# Designing a minibinder for a CBS-domain-containing membrane protein

A protein surface that mixes hydrophobic and charged side chains sets a binder two tasks: to shield the nonpolar groups from water, and to leave each charge either solvated or suitably paired. A largely helical site on a CBS-domain-containing membrane protein from Gammaproteobacteria posed this problem for a 66-residue minibinder.

Target sequence: MPETKTAKQIMSQRLVTFRPDMDILEAVRVLIDKRISGAPVLDQLGNLVGMLTERDCLKVALDASYYRESGGKVESFMTPAVINVSADTPAVEIAERFATSHLRRLPVLENGRLIGIVSRRDVLRQLESGWELDASRA

Starting binder sequence: QNIEEIFDSGDAEELARFLMRRWKKKGIDPNEKRARELLDALIELFIRRKRNGDADDDDDDDDDDQ

The two are predicted to dock like this:
Amino acid sequence: MPETKTAKQIMSQRLVTFRPDMDILEAVRVLIDKRISGAPVLDQLGNLVGMLTERDCLKVALDASYYRESGGKVESFMTPAVINVSADTPAVEIAERFATSHLRRLPVLENGRLIGIVSRRDVLRQLESGWELDASRA
Amino acid sequence: QNIEEIFDSGDAEELARFLMRRWKKKGIDPNEKRARELLDALIELFIRRKRNGDADDDDDDDDDDQ
Repeated sequence: MPETKTAKQIMSQRLVTFRPDMDILEAVRVLIDKRISGAPVLDQLGNLVGMLTERDCLKVALDASYYRESGGKVESFMTPAVINVSADTPAVEIAERFATSHLRRLPVLENGRLIGIVSRRDVLRQLESGWELDASRA
Repeated sequence: QNIEEIFDSGDAEELARFLMRRWKKKGIDPNEKRARELLDALIELFIRRKRNGDADDDDDDDDDDQ
């Protein structure tokens, strides 16, 4: 019997999200205040349209148009091709994604809608519990 | 390139110097209010990342430890 937990079972449902037309400096301050490395960007209809990360924010500092145009919007700096997982994606598959990439957080979608965020820490907690369980079964 | 190495190194002073030098080359006034606000925010993100820095991962402050 599989005991594999899914993205939906391990994800954080405390969602911090941005809108595309949100001021970029305000978004940076939210990342600091909430102590997260990135957050999904949702349009007015709730569609996932991007991801804004602290690395994306480095690009803001280097972009002369930000200073010339009286600031900037999240959509100008976000990563629009959002890699995500589905609600039923097994935790081991999520761990593999994190292990083989530089991704730190993955949006979780169900029926095309954002329902949560899974982080490397969420997966590590799950794997640590699995290691203890496996040791007791041996 | 070099900014990513500085970011990963954890040296906030070097990051600030790099950005201010780059801004001067591009004709951006580093004392302008928006430039200073952005610099301060990026340094804060940078310092936060350094404190958690034994991995590429962000910190997770949802720990139930009380």

All structures and binding outcomes described here were predicted by computation, and none came from an assay. Each mutant was compared with the parent sequence, meaning the best design up to that point. Replacements always refer to the binder.

Mutant 1. Leu38→Tyr + Asp56→Tyr + Asp62→Tyr put aromatic rings in helix 3 and the acidic tail. The starting binder had no reliable docking position, so the old residues had no assignable partners. The combination was predicted to be neutral and was set aside. Tyr38 lay against target Leu25, Val28, Cys57, Val60, Ala61 and Tyr66 and hydrogen-bonded to the Cys57 backbone, while Tyr56 met target Arg121 and Tyr62 grazed Arg35. Why these contacts brought no gain was unclear.

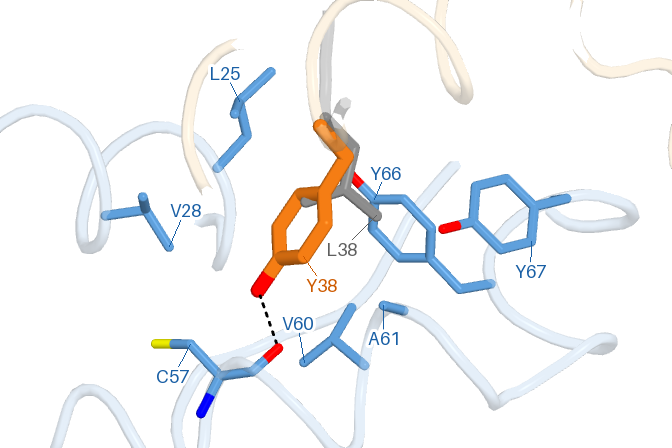
Leu38→Tyr among target residues including Leu25, Cys57 and Tyr66, with the old side chain gray, the new one orange and the target's residues blue. Throughout, dashed lines are the polar contacts of just the one model drawn; the text follows the consensus of the predictions, so the two can differ.

Mutant 2. Phe7→Trp enlarged an aromatic residue of helix 1 whose partners were unknown. The mutant ranked level with the parent sequence and was not kept. It still could not be placed reliably on the target.

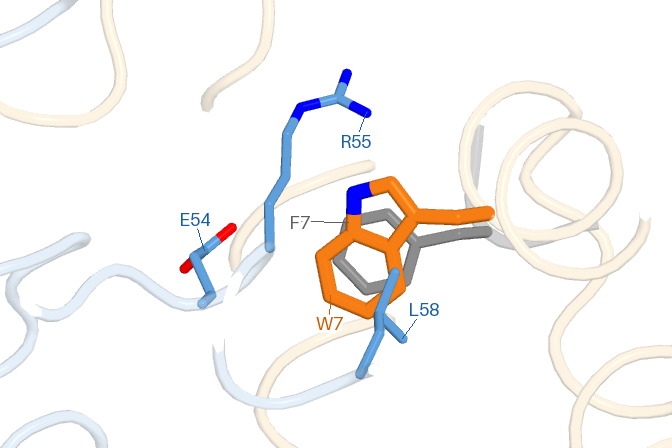
Phe7→Trp with target Glu54, Arg55 and Leu58.

Mutant 3. Asp65→Trp exchanged a tail carboxylate, also without defined contacts, for an indole. The predicted effect was negligible, and Asp65 stayed. No dependable binding arrangement emerged.

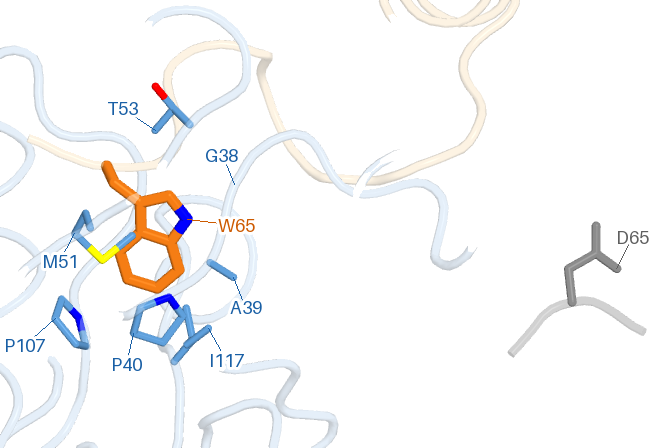
Asp65→Trp with target Pro40, Met51, Pro107 and Ile117, the old binder overlaid on the new pose.

Mutant 4. Arg21→Asp + Asp63→Ser reversed a charge in helix 2 and removed one from the tail, at positions with no established partners. The pair was predicted to be neutral and was dropped. Neither new residue held a persistent contact with the target.

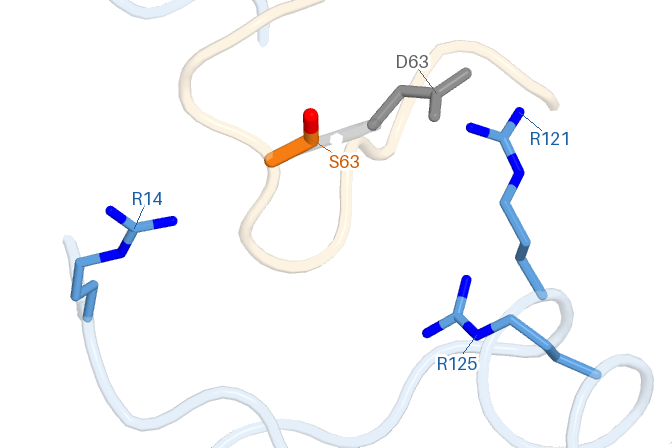
Asp63→Ser with target Arg14, Arg121 and Arg125.

Mutant 5. Arg22→His + Leu38→Met + Arg48→Val altered helices 2 and 3, where the old contacts were likewise undefined. The predicted effect was strongly positive, and this mutant became the parent sequence. His22 rested on target Leu62 and hydrogen-bonded to its backbone, Met38 settled against target Val60, Ala61 and Tyr66, and Val48 lay along target Arg35. Flexible methionine may have suited the hydrophobic patch, and valine may have avoided repulsion between two arginines, but no single replacement could be credited.

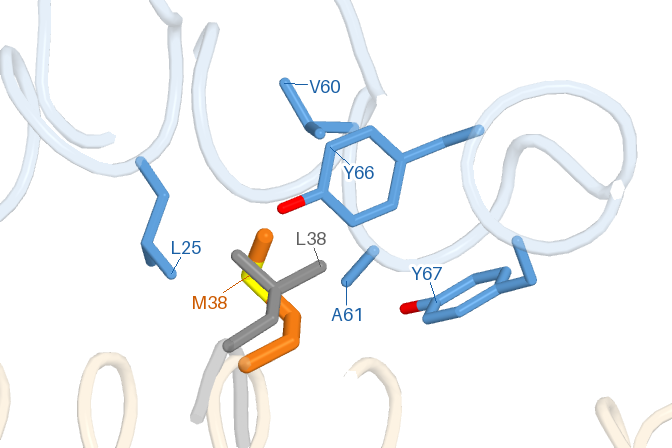
Leu38→Met with target Leu25, Val60, Ala61, Tyr66 and Tyr67.

Mutant 6. Asp8→Gly + Leu45→Tyr + Ala55→Met replaced an aspartate paired with target Arg55, a leucine touching target Ile32, and an alanine with no lasting contact. The mutant ranked worse and was discarded. The binder shifted, and Tyr45 kept Ile32 while hydrogen-bonding to target Glu54. Gly8 gave up the salt bridge and may also have loosened helix 1, although the bulkier tyrosine was another possible cause.

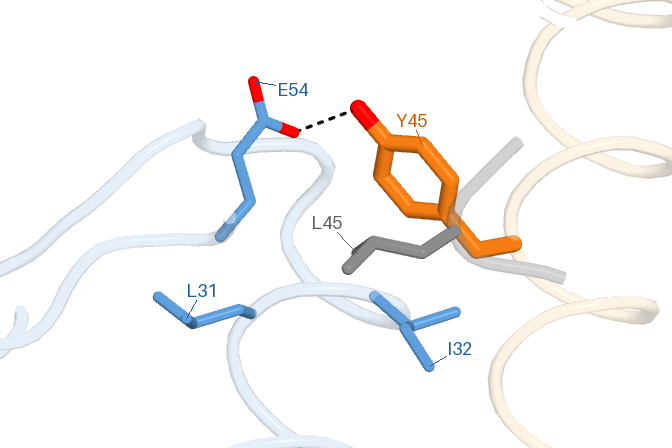
Leu45→Tyr with target Leu31, Ile32 and Glu54.

Mutant 7. Asp56→Ala + Asp59→His removed two tail charges, the first resting on target Arg104 and the second skimming target Arg35, Ile36 and Ser37. The pair was predicted to be tolerated, without gain, and was not retained. Ala56 only brushed Arg104, whereas His59 leaned on Arg35, so small losses and gains may have cancelled.

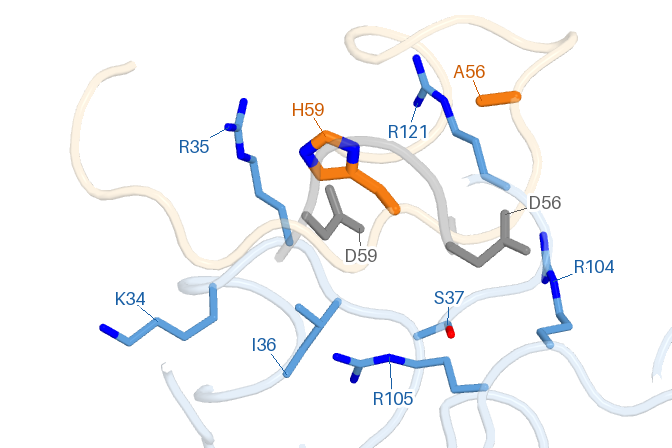
Asp56→Ala and Asp59→His with target Arg35, Ile36, Ser37 and Arg104.

Mutant 8. Ile28→Leu + Leu42→Val + Asp56→Glu made three conservative changes. Ile28 had contacted target Ala64 and Tyr67, Leu42 target Leu58, and Asp56 target Arg104. The mutant was expected to be a weaker binder and was rejected. Leu28 kept both partners, but Val42 and Glu56 made only glancing contacts, and binder Trp23 and Arg34 lost their hold on Tyr67. Valine was perhaps too short to cover Leu58, though its effect was not isolated.

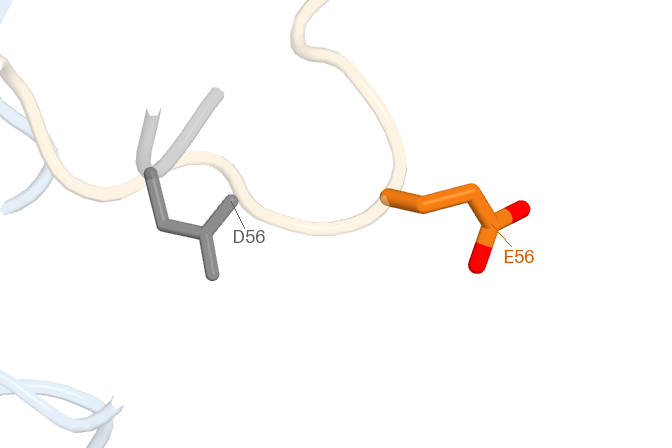
Asp56→Glu, with the old binder overlaid on the new pose and no target residue near enough to draw.

Mutant 9. Lys26→Pro changed a helix 2 residue that lay against target Ala64 and hydrogen-bonded through its own backbone to target Arg68. It was predicted to be severely damaging, and Lys26 stayed. The binder no longer docked reliably. Proline lacks an amide hydrogen and restricts the backbone, so it probably distorted the end of the helix and the contacts there.

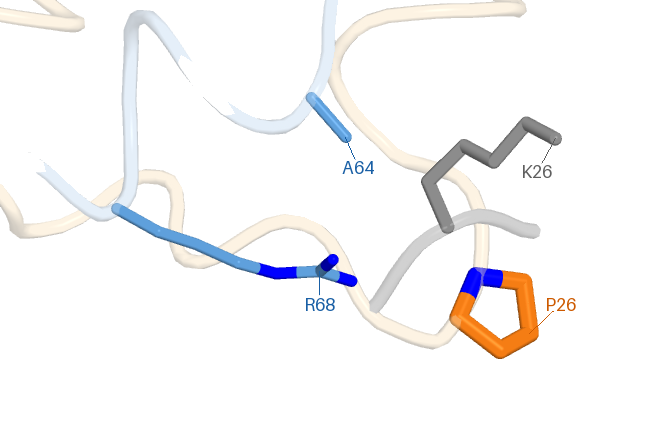
Lys26→Pro with target Ala64 and Arg68, the mutant overlaid on the parent sequence's pose.

Mutant 10. Glu32→Ala + Leu45→Tyr replaced a loop glutamate that grazed target Tyr67 and the leucine on target Ile32. The predicted effect was negative, and neither was kept. Ala32 had no stable partner, while Tyr45 touched Ile32 and hydrogen-bonded to target Glu54 in a shifted pose. The resemblance to mutant 6 suggested that tyrosine's bulk displaced the binder, although this replacement was never tested alone.

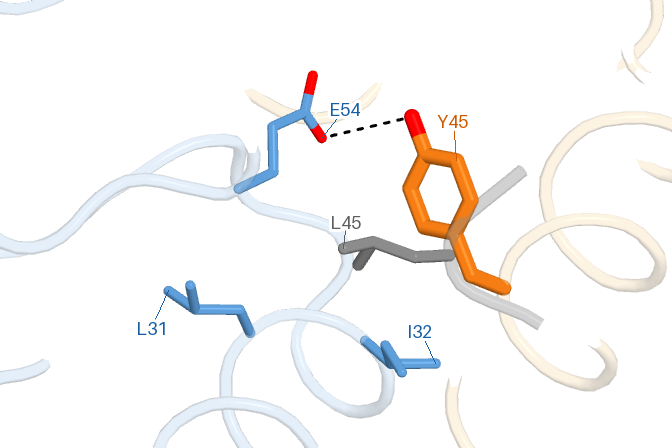
Leu45→Tyr beside target Leu31, Ile32 and Glu54.

Mutant 11. Lys26→Arg + Arg49→Pro changed the lysine at target Ala64 and Arg68, and a helix 3 arginine that paired with target Glu54 while lying near target Arg55 and Arg104. The mutant ranked worse and was dropped. As the binder moved, Arg26 preserved the backbone hydrogen bond but lost Ala64, and Pro49 made no steady contact. Losing the salt bridge and placing proline in a helix plausibly outweighed any relief from charge repulsion.

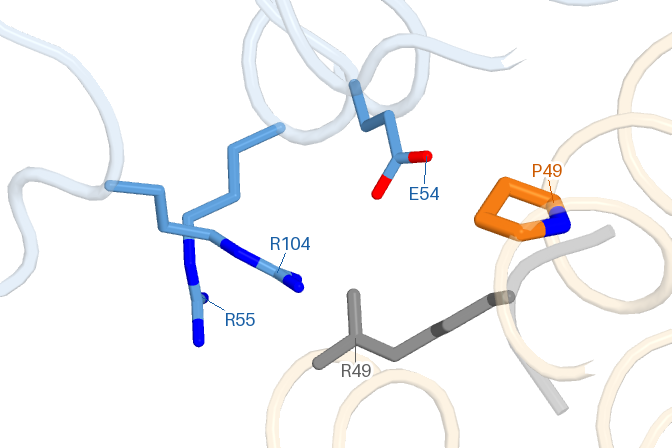
Arg49→Pro with target Glu54, Arg55 and Arg104.

Mutant 12. His22→Glu + Arg51→Trp replaced the histidine bonded to the backbone of target Leu62 and an arginine close to target Arg35. The pair was predicted to be deleterious and was not carried forward. Trp51 scarcely reached Arg35. Glu22 still touched Leu62 but formed no hydrogen bond, and binder Lys26 lost its bond to target Arg68. A carboxylate cannot donate to a backbone carbonyl as histidine can, which may explain part of the loss.

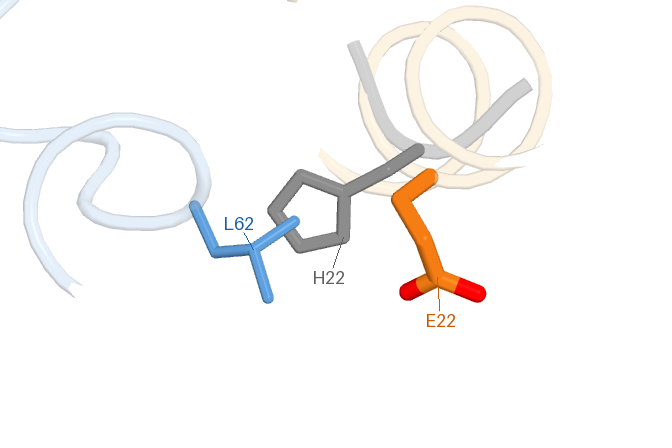
His22→Glu with target Leu62.

Mutant 13. Asp60→Glu lengthened a tail residue that had no persistent partner. The ranking was essentially unchanged, so Asp60 remained. Glu60 just reached target Arg121, apparently too lightly to matter.

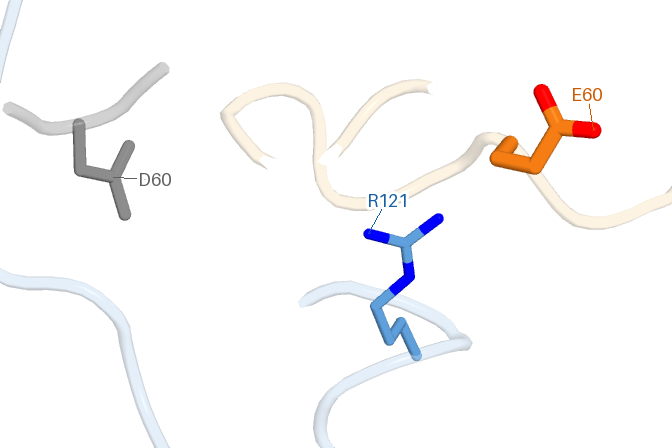
Asp60→Glu with target Arg121, the old binder overlaid on the new pose.

Mutant 14. His22→Val + Asp57→Trp changed the histidine on target Leu62 and a tail aspartate salt-bridged to target Arg121. A weaker binder was expected, and the parent sequence stood. Val22 kept only nonpolar contact with Leu62, and Trp57 lay across target Arg35, Ile36 and Ser37. New salt bridges joined binder Glu4 to target Arg55 and binder Asp58 to target Arg105. These gains seemingly failed to offset losing the His22 hydrogen bond, the Arg121 pairing, or both.

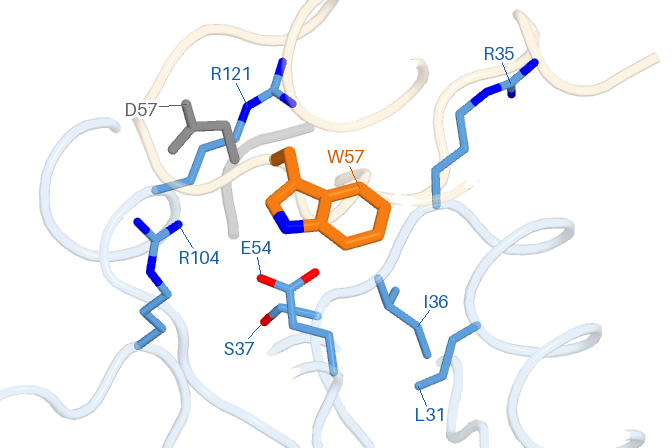
Asp57→Trp with target Arg35, Ile36, Ser37 and Arg121.

Mutant 15. Asp58→His replaced a tail residue in slight contact with target Arg121. It was predicted to be neutral and was not adopted. The pose changed and His58 found no regular partner, suggesting that the original contact had contributed little.

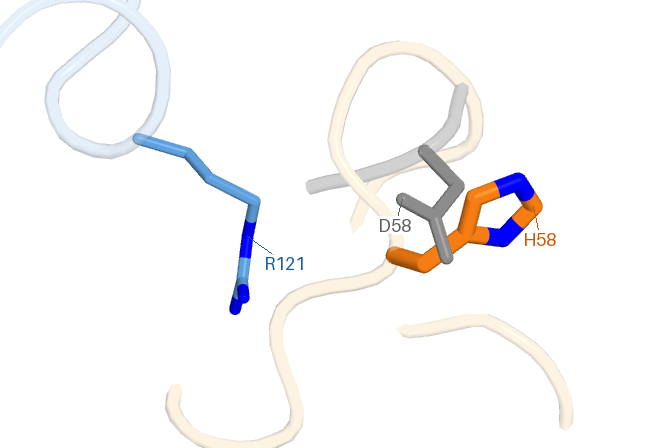
Asp58→His with target Arg121.

Mutant 16. Glu4→Asp + Leu19→Ile altered residues resting on target Leu58 and Ala61, respectively. The mutant ranked alongside the parent sequence, which was retained. In a shifted pose, Asp4 paired with target Arg55 and Ile19 stayed on Ala61. Binder Leu15 gained contact with Leu58, but binder Trp23 lost its hydrogen bond to target Tyr67, among other exchanges that appeared to balance.

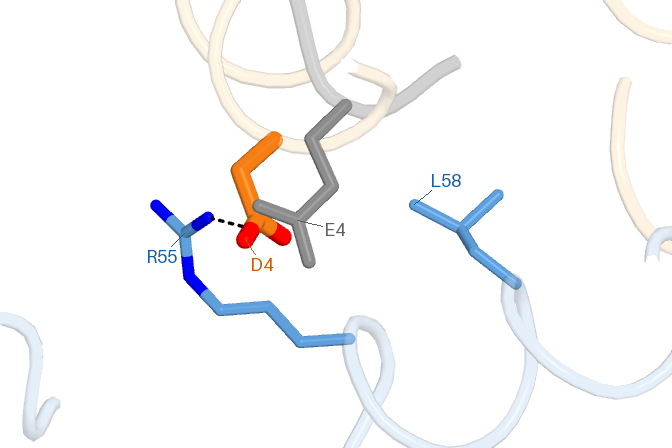
Glu4→Asp with target Arg55 and Leu58.

Mutant 17. Ile3→Val removed one carbon from a helix 1 side chain that spanned target Leu58 and Leu62. The predicted effect was negative, so Ile3 was kept. Val3 reached only Leu62. Because this replacement stood alone, poorer coverage of Leu58 was the likely cause.

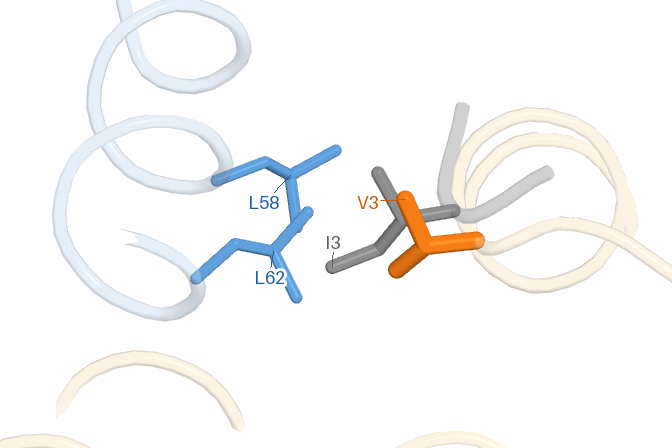
Ile3→Val with target Leu58 and Leu62.

Mutant 18. Phe7→Trp + Asn52→Arg enlarged a ring lying on target Glu54 and Leu58 and a helix 3 residue that brushed target Arg35. The pair was predicted to be beneficial and entered the parent sequence. Trp7 kept the same partners, while Arg52 stretched along target Ile36 and Ser37 and formed a salt bridge with Glu54. Elsewhere, binder Leu45 gained target Leu31, binder Arg34 hydrogen-bonded to target Tyr66, and binder Arg49 no longer crowded target Arg104. The new charge pair offered a plausible explanation, but Trp7 could also have contributed, since its neutral result in mutant 2 came from a binder without a reliable pose.

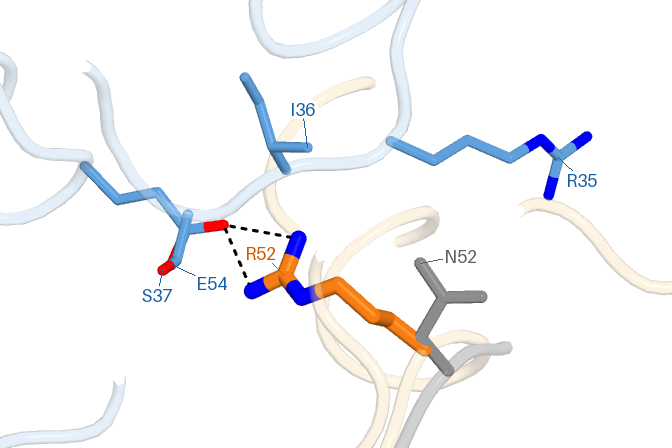
Asn52→Arg with target Arg35, Ile36, Ser37 and Glu54.

Mutant 19. Arg34→Leu replaced a helix 3 arginine that hydrogen-bonded to target Tyr66 and lay against Tyr66, Tyr67 and Gly71. It was predicted to be advantageous and was kept. The binder shifted, with Leu34 contacting both tyrosines and target Ser70. A compact nonpolar side chain probably suited these aromatic rings well enough to outweigh the lost hydrogen bond.

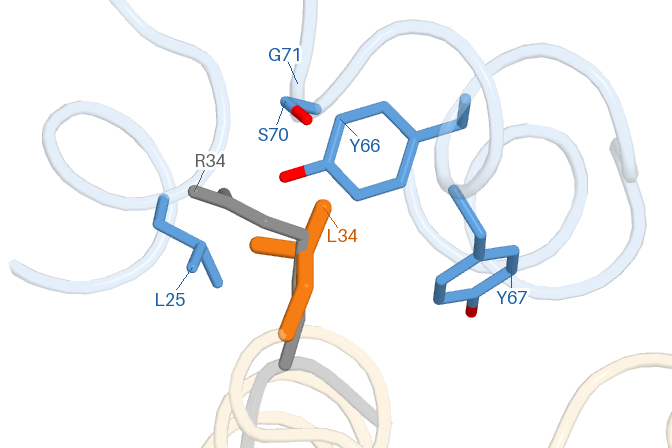
Arg34→Leu with target Leu25, Tyr66, Tyr67, Ser70 and Gly71.

Mutant 19 was the best design overall. It carried Phe7→Trp + Arg22→His + Arg34→Leu + Leu38→Met + Arg48→Val + Asn52→Arg, ranked far better than the starting binder, and had a confidently predicted interface.

Final binder sequence: QNIEEIWDSGDAEELARFLMRHWKKKGIDPNEKLAREMLDALIELFIVRKRRGDADDDDDDDDDDQ

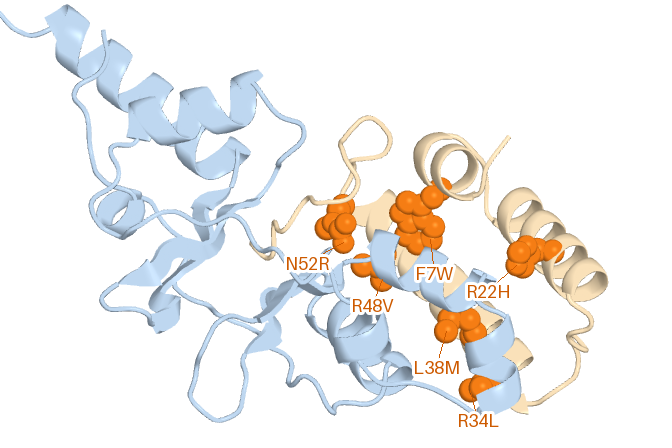
The whole final complex, with the target pale blue, the binder pale orange and the side chains that differ from the start as orange spheres.

The predictions favored a binder that covered the target's hydrophobic helical surface with nonpolar side chains of sufficient reach. Binder Ile3, Trp7 and Leu42 gathered around target Leu58, while binder Leu19 and Met38 met target Ala61, with Met38 extending to Leu25, Val60 and Tyr66. Binder Trp23, Ile28 and Leu34 surrounded target Tyr67, and binder Leu45 and Val48 covered target Ile32. Single replacements gave the clearest evidence, favoring isoleucine over valine at position 3 and leucine over arginine at position 34.

Around this core, the favored design supplied matched polar groups. Binder His22 and Trp23 hydrogen-bonded to the target backbone at Leu62 and Ala61, and the backbone of binder Lys26 bonded to target Arg68. Binder Glu4, Glu44 and Arg52 paired with target Arg55, Arg29 and Glu54, respectively.

The predictions argued most strongly against proline at position 26. With less certainty, because other replacements accompanied them, they also disfavored proline at 49, glycine at 8, valine at 42, tyrosine at 45, and side chains unable to donate a hydrogen bond at 22. No mutant with an altered acidic tail ranked better, and all the predicted gains came from the helices facing the target.